Interviewer: What is the target?

Designer: The lipoate-binding H protein of the glycine cleavage system, from Lactobacillaceae. Its site combines a hydrophobic patch, spanning a strand and a neighbouring helix, with several acidic side chains.

Interviewer: The target sequence is: MSESRPSLWQRLFSWWPRHKAPEPSVTIKDGVWLEQRDQGHYRLGLSSDALDQIGEISFADLPVLDGDVLAEGDDILEVESDKAVENFKTPVAGTIIKVNEALITDPSRLNENSQSDNWVLDIQSH

The starting minibinder is: MEYELVWKPRRKYWLLRRLIVDEDGKEFFKKVGIAWFDEESGEFYALPFVGKIQILARVEILDYEELEDGTIVARVRVEELEEQ

Predicted complex (target, then binder):
Amino acid sequence: MSESRPSLWQRLFSWWPRHKAPEPSVTIKDGVWLEQRDQGHYRLGLSSDALDQIGEISFADLPVLDGDVLAEGDDILEVESDKAVENFKTPVAGTIIKVNEALITDPSRLNENSQSDNWVLDIQSH
Amino acid sequence: MEYELVWKPRRKYWLLRRLIVDEDGKEFFKKVGIAWFDEESGEFYALPFVGKIQILARVEILDYEELEDGTIVARVRVEELEEQ
Repeated sequence: MSESRPSLWQRLFSWWPRHKAPEPSVTIKDGVWLEQRDQGHYRLGLSSDALDQIGEISFADLPVLDGDVLAEGDDILEVESDKAVENFKTPVAGTIIKVNEALITDPSRLNENSQSDNWVLDIQSH
Repeated sequence: MEYELVWKPRRKYWLLRRLIVDEDGKEFFKKVGIAWFDEESGEFYALPFVGKIQILARVEILDYEELEDGTIVARVRVEELEEQ
């Protein structure tokens, strides 16, 4: 039991992705980014590609509330720009933990490059 | 200018919309702000969107219609509040 020191490879291997603290993961489906915040807990927002295509958002409407149970593909946000009106849908089923109600009074938050400002809702998958 | 308030089911706010007529003569409403009922004053107020000088407006309901899905559409008069 007196392995006095782990080898350089064991130290590097313990830091390698297989054993490192998980990085926040972000995936994108149908213009909605999905960031894992915890096991089964995701934050949703609009992808940069969706924002580029729709243009600068001037209005937002949230058809959902905290506690709503969603199926994959349910509407979560309607936005309006000078170019278009678009509806976005949840890529994941679950129960809404919290909607970003600031989007109602300040929809320009959706145009920011920060996920902390431009998020739409948090959802708990089952 | 013609304005509407629209309440969709389960919203905590009303949409303020203005009538626009496009090049083809089709009518549509553009969302131009939000509105709410203030229980203390007993009046509707609206806040036009955003990034400009915002002037609180009082809103008077002229008539309304409830749609099949529970949406309420109200034709309204919008008055800017004057400074004292």

What is the evidence?

Designer: Every structure and outcome here is computed, with the predicted interface judged in place of any measurement. Each trial alters the best binder so far, the working design.

Interviewer: Trial 1 makes K30->L and F49->S. What do those binder residues touch?

Designer: K30 grazes target D82, while F49 rests against target F59, T105 and P107. The pair is expected to reduce affinity sharply, and no reliable binding arrangement emerges. Losing the ring could empty that patch, though either substitution may contribute.

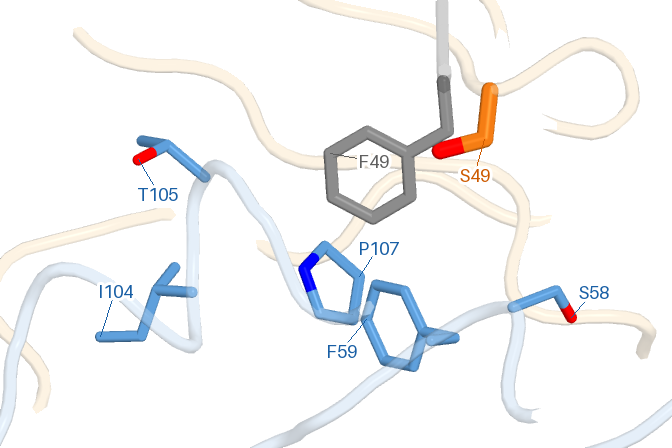
F49->S near target F59, T105 and P107, with the old side chain gray, the new one orange and target residues blue. Only one of the repeated predictions is pictured each time, with dashes for its possible hydrogen bonds; a bond that most other predictions lack is treated as absent in the text.

Interviewer: Trial 2 combines F49->Q with V50->K, where the valine has no lasting target contact.

Designer: Expect a large reduction in affinity. The binder cannot be placed with confidence. Polar glutamine may suit the patch poorly, but the lysine's effect is inseparable.

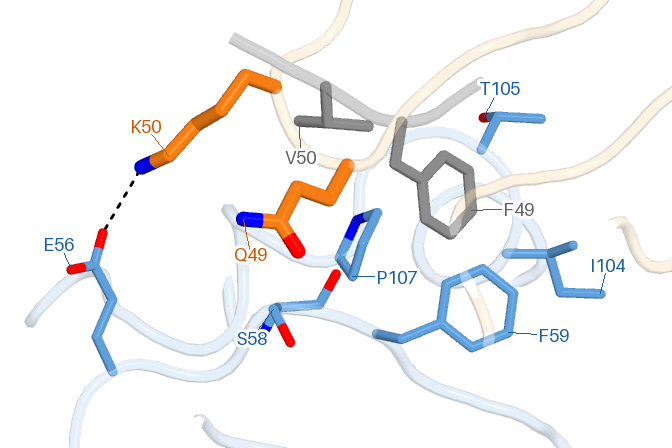
F49->Q and V50->K near target S58, F59, T105 and P107.

Interviewer: In trial 3, F49->Y alone adds a hydroxyl to the ring on that patch.

Designer: Predicted affinity is about unchanged, so F49 stays. Tyrosine still meets target F59 and P107, and trades the T105 contact for a hydrogen bond to the backbone of target I104. The exchange seems roughly even.

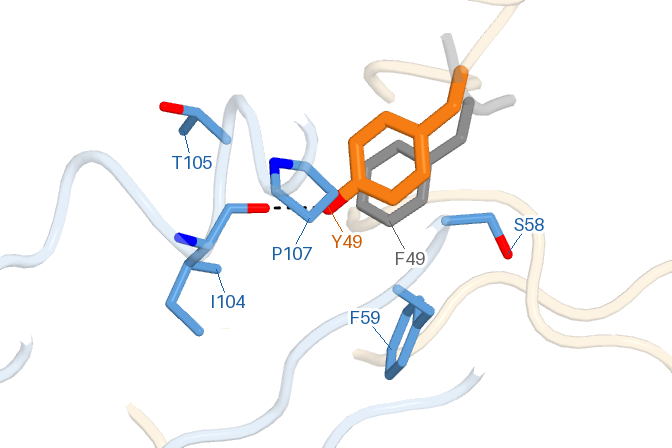
F49->Y beside target F59, I104, T105 and P107.

Interviewer: Trial 4 pairs F49->S with K8->L. What does K8 do?

Designer: It forms salt bridges from a binder loop to target D61 and E78. Affinity is expected to fall steeply, with no dependable model of the complex. Both charge pairing and aromatic packing are removed, so either could be responsible.

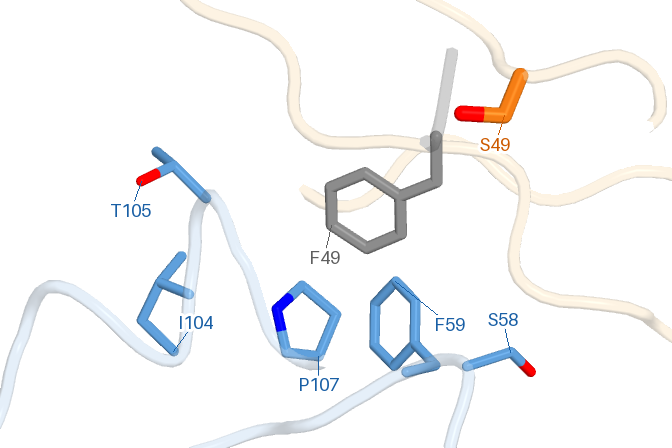
F49->S, overlaid on the earlier design's pose, near target F59, T105 and P107.

Interviewer: Trial 5 makes R10->Y and K31->A. R10 lies against target L65 and pairs with D68, while K31 leans on target F59.

Designer: Together they are expected to reduce affinity greatly, and the binder's placement becomes uncertain. Tyrosine cannot replace a positive charge, and alanine offers little reach, so both plausibly cost something.

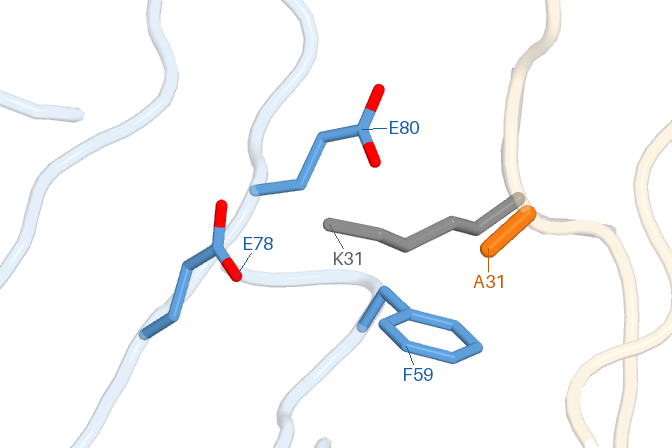
K31->A, overlaid on the earlier design's pose, near target F59, E78 and E80.

Interviewer: Trial 6 tries K31->Y at that F59 contact, with F29->W, where the old ring has no regular target partner.

Designer: This is expected to enhance affinity, and both enter the working design. Y31 packs against target F59, while W29 makes no persistent contact. An aromatic neighbour may suit F59 better than lysine does, although tryptophan could help indirectly.

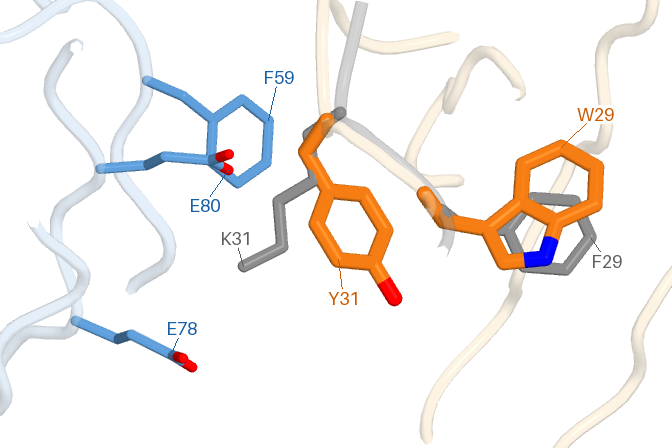
K31->Y and F29->W, with target F59, E78 and E80.

Interviewer: Trial 7 makes K8->Y, at the lysine bridging target D61 and E78, and V32->A, at a strand position without stable target contact.

Designer: The prediction is much lower affinity, with no trustworthy binding position. As in trial 4, a neutral residue faces the acids, which suggests the charge matters. Neither trial changes K8 alone, however.

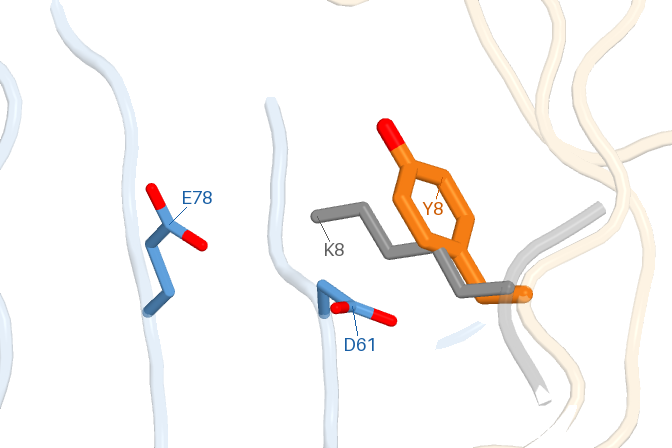
K8->Y, overlaid on the earlier design's pose, beside target D61 and E78.

Interviewer: Trial 8 brings L15->I and Q54->L. L15 touches target F59 and D61, and Q54 hydrogen-bonds to the backbone of target T105.

Designer: Affinity is expected to rise, so both are kept. I15 retains the F59 contact, L54 has no consistent partner, and binder I34 now reaches F59 too. Better packing around that ring may outweigh the lost hydrogen bond.

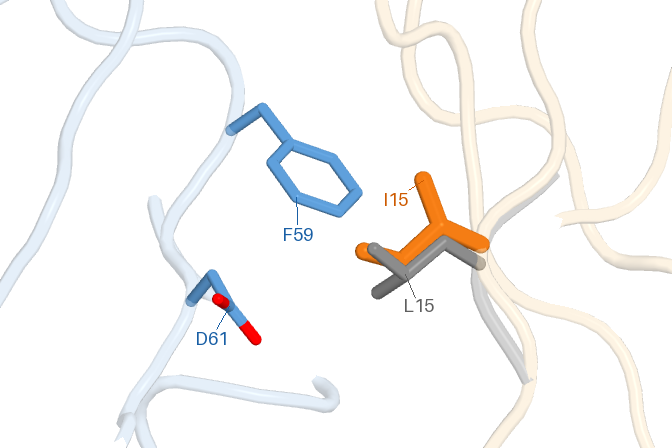
L15->I beside target F59 and D61.

Interviewer: Trial 9 applies I15->L and F49->R, both at residues touching target F59.

Designer: The combination is expected to reduce affinity. L15 still meets F59, but R49 leaves the patch for target S58, and binder I34 loses F59. A charged side chain probably fits that hydrophobic surface badly, though the reversion may share the blame.

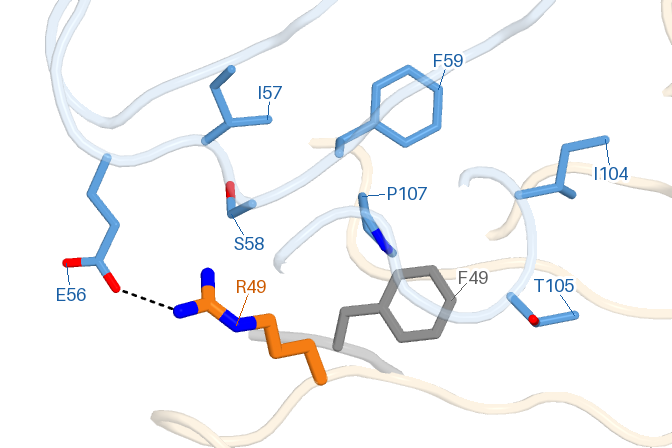
F49->R near target S58, F59, T105 and P107.

Interviewer: Trial 10 makes the same I15->L with K30->R. In the working design, K30 forms a salt bridge with target D82.

Designer: Predicted affinity drops. R30 only brushes target E80 and D82. L15 touches target F59 and D61, while binder I34 again slips off F59. That loss accompanies both reversions, hinting that isoleucine supports the surrounding packing.

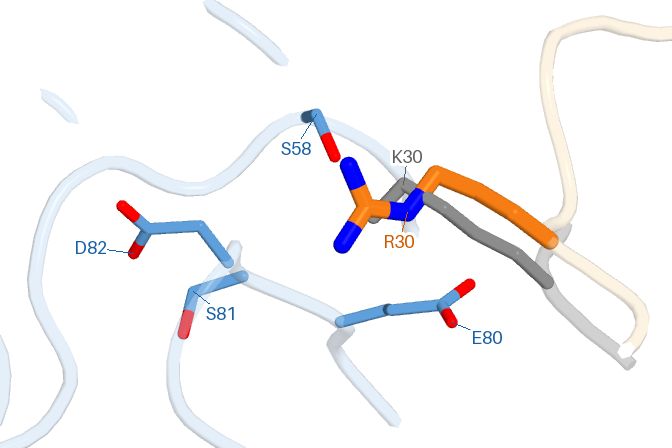
K30->R near target E80, S81 and D82.

Interviewer: Trial 11 is L54->H, replacing a strand residue with no sustained hold on the target.

Designer: Histidine is expected to enhance affinity and joins the working design. It makes no lasting contact either, so the contacts leave this gain unexplained.

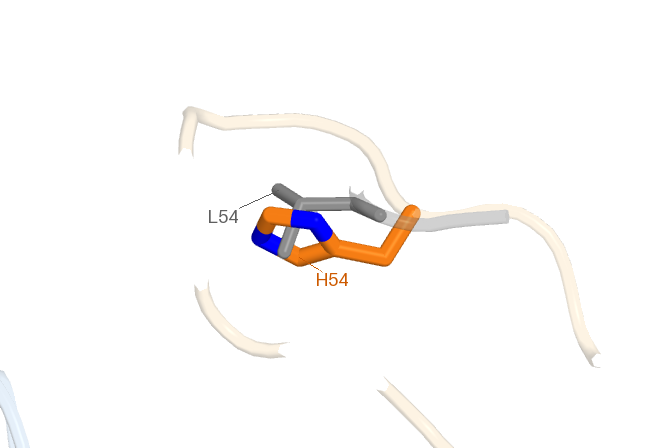
L54->H, with no target residue close enough to draw.

Interviewer: Trial 12 is W14->Q, in a strand, where the tryptophan has no regular contact with the target.

Designer: A reduction in affinity is expected, so W14 remains. Glutamine also finds no partner. Perhaps the large ring supports the binder's own structure beside the contacting loop.

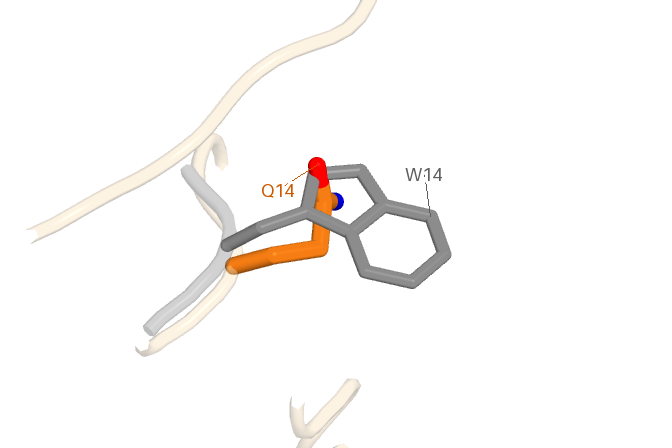
W14->Q, with no target residue near enough to show.

Interviewer: Trial 13, I15->V, shortens a side chain that sits against target F59.

Designer: That is expected to reduce affinity substantially. Valine still touches F59, and binder R11 gains a hydrogen bond to the backbone of target L62. But binder I34 loses F59, and K8 loses its bridge to target D61. Valine is branched like isoleucine, so the missing bulk probably unsettles the fit.

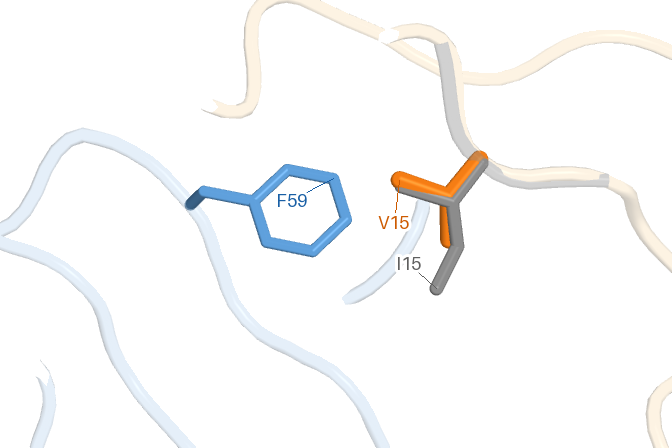
I15->V beside target F59, with the old binder overlaid on the new pose.

Interviewer: Trial 14 is P48->L. The proline precedes F49 and has no stable target contact itself.

Designer: The models favor it, with affinity expected to increase, and it is carried forward. L48 gains no partner, but binder H54 now packs against target D106. Proline restricts the backbone and lacks an amide hydrogen, so replacing it may let the strand settle better.

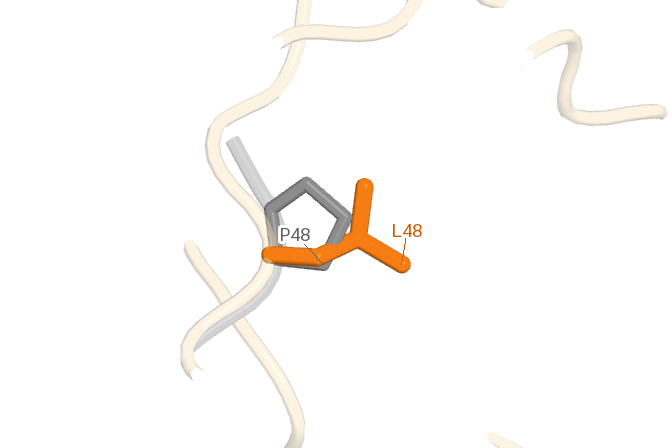
P48->L, with no target residue within drawing range.

Interviewer: Trial 15, E40->K, reverses the charge of a loop residue with no enduring target contact.

Designer: Expected affinity stays about level, and E40 is retained. Lysine finds no partner, suggesting that extra positive charge does little without an acid in reach.

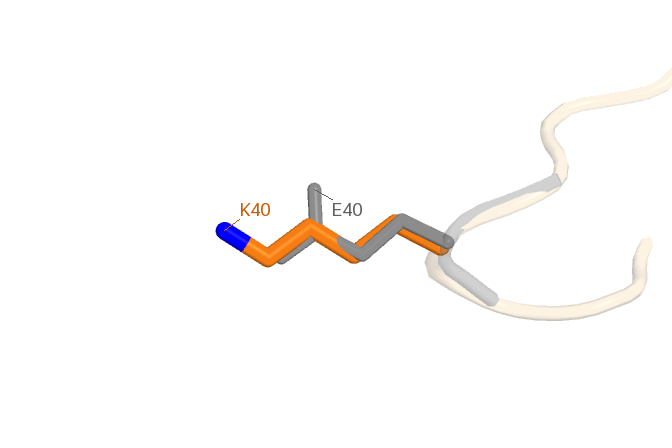
E40->K, with no target residue close enough to draw.

Interviewer: Trial 16 combines W7->Q in a strand and S41->E in a loop. Neither old residue consistently touches the target.

Designer: No real change in affinity is expected, and the working design stands. The replacements make no lasting contacts either, which may explain the tolerance.

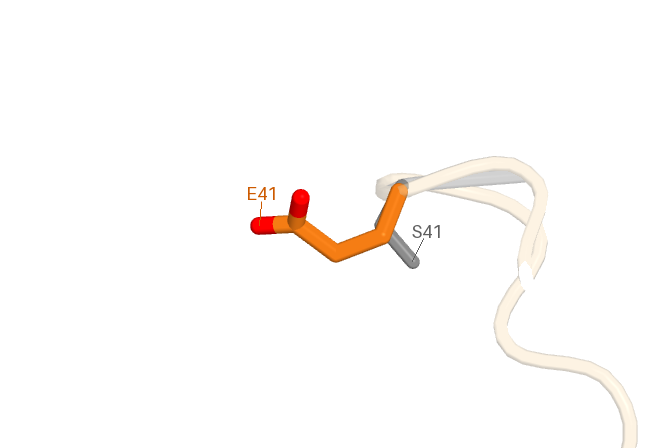
S41->E, with no target residue near enough to show.

Interviewer: Which design comes out best?

Designer: The one from trial 14, carrying L15->I, F29->W, K31->Y, P48->L and Q54->H. Its interface is modelled confidently, and its predicted affinity is far above that of the start.

Its sequence is: MEYELVWKPRRKYWILRRLIVDEDGKEFWKYVGIAWFDEESGEFYALLFVGKIHILARVEILDYEELEDGTIVARVRVEELEEQ

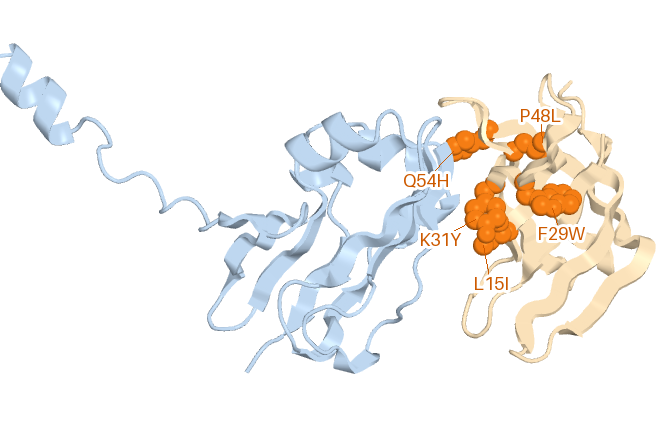
The final complex, with the target pale blue, the binder pale orange and side chains that differ from the start as orange spheres.

Interviewer: What does this target want from a binder?

Designer: The predictions favor hydrophobic packing around target F59, supplied by binder I15, Y31, I34 and F49. Position 49 suits an aromatic ring, phenylalanine or tyrosine, that also reaches target P107. Position 15 does best with isoleucine among the variants tried.

They also favor positive side chains placed against the target's acids: binder K8 with D61 and E78, R10 with D68, R11 with D61, K12 with E101 and K52 with E112. Binder Y13 adds hydrogen bonds to target D61 and the L62 backbone, and packs against I104. Histidine at 54, leucine at 48 and tryptophan at 14 seem to help, perhaps indirectly.

The clearest things to avoid are valine at 15 and glutamine at 14. On evidence from paired substitutions only, the predictions also disfavor nonaromatic polar or charged residues at 49, alanine at 31, and removing the charge at 8 or 10.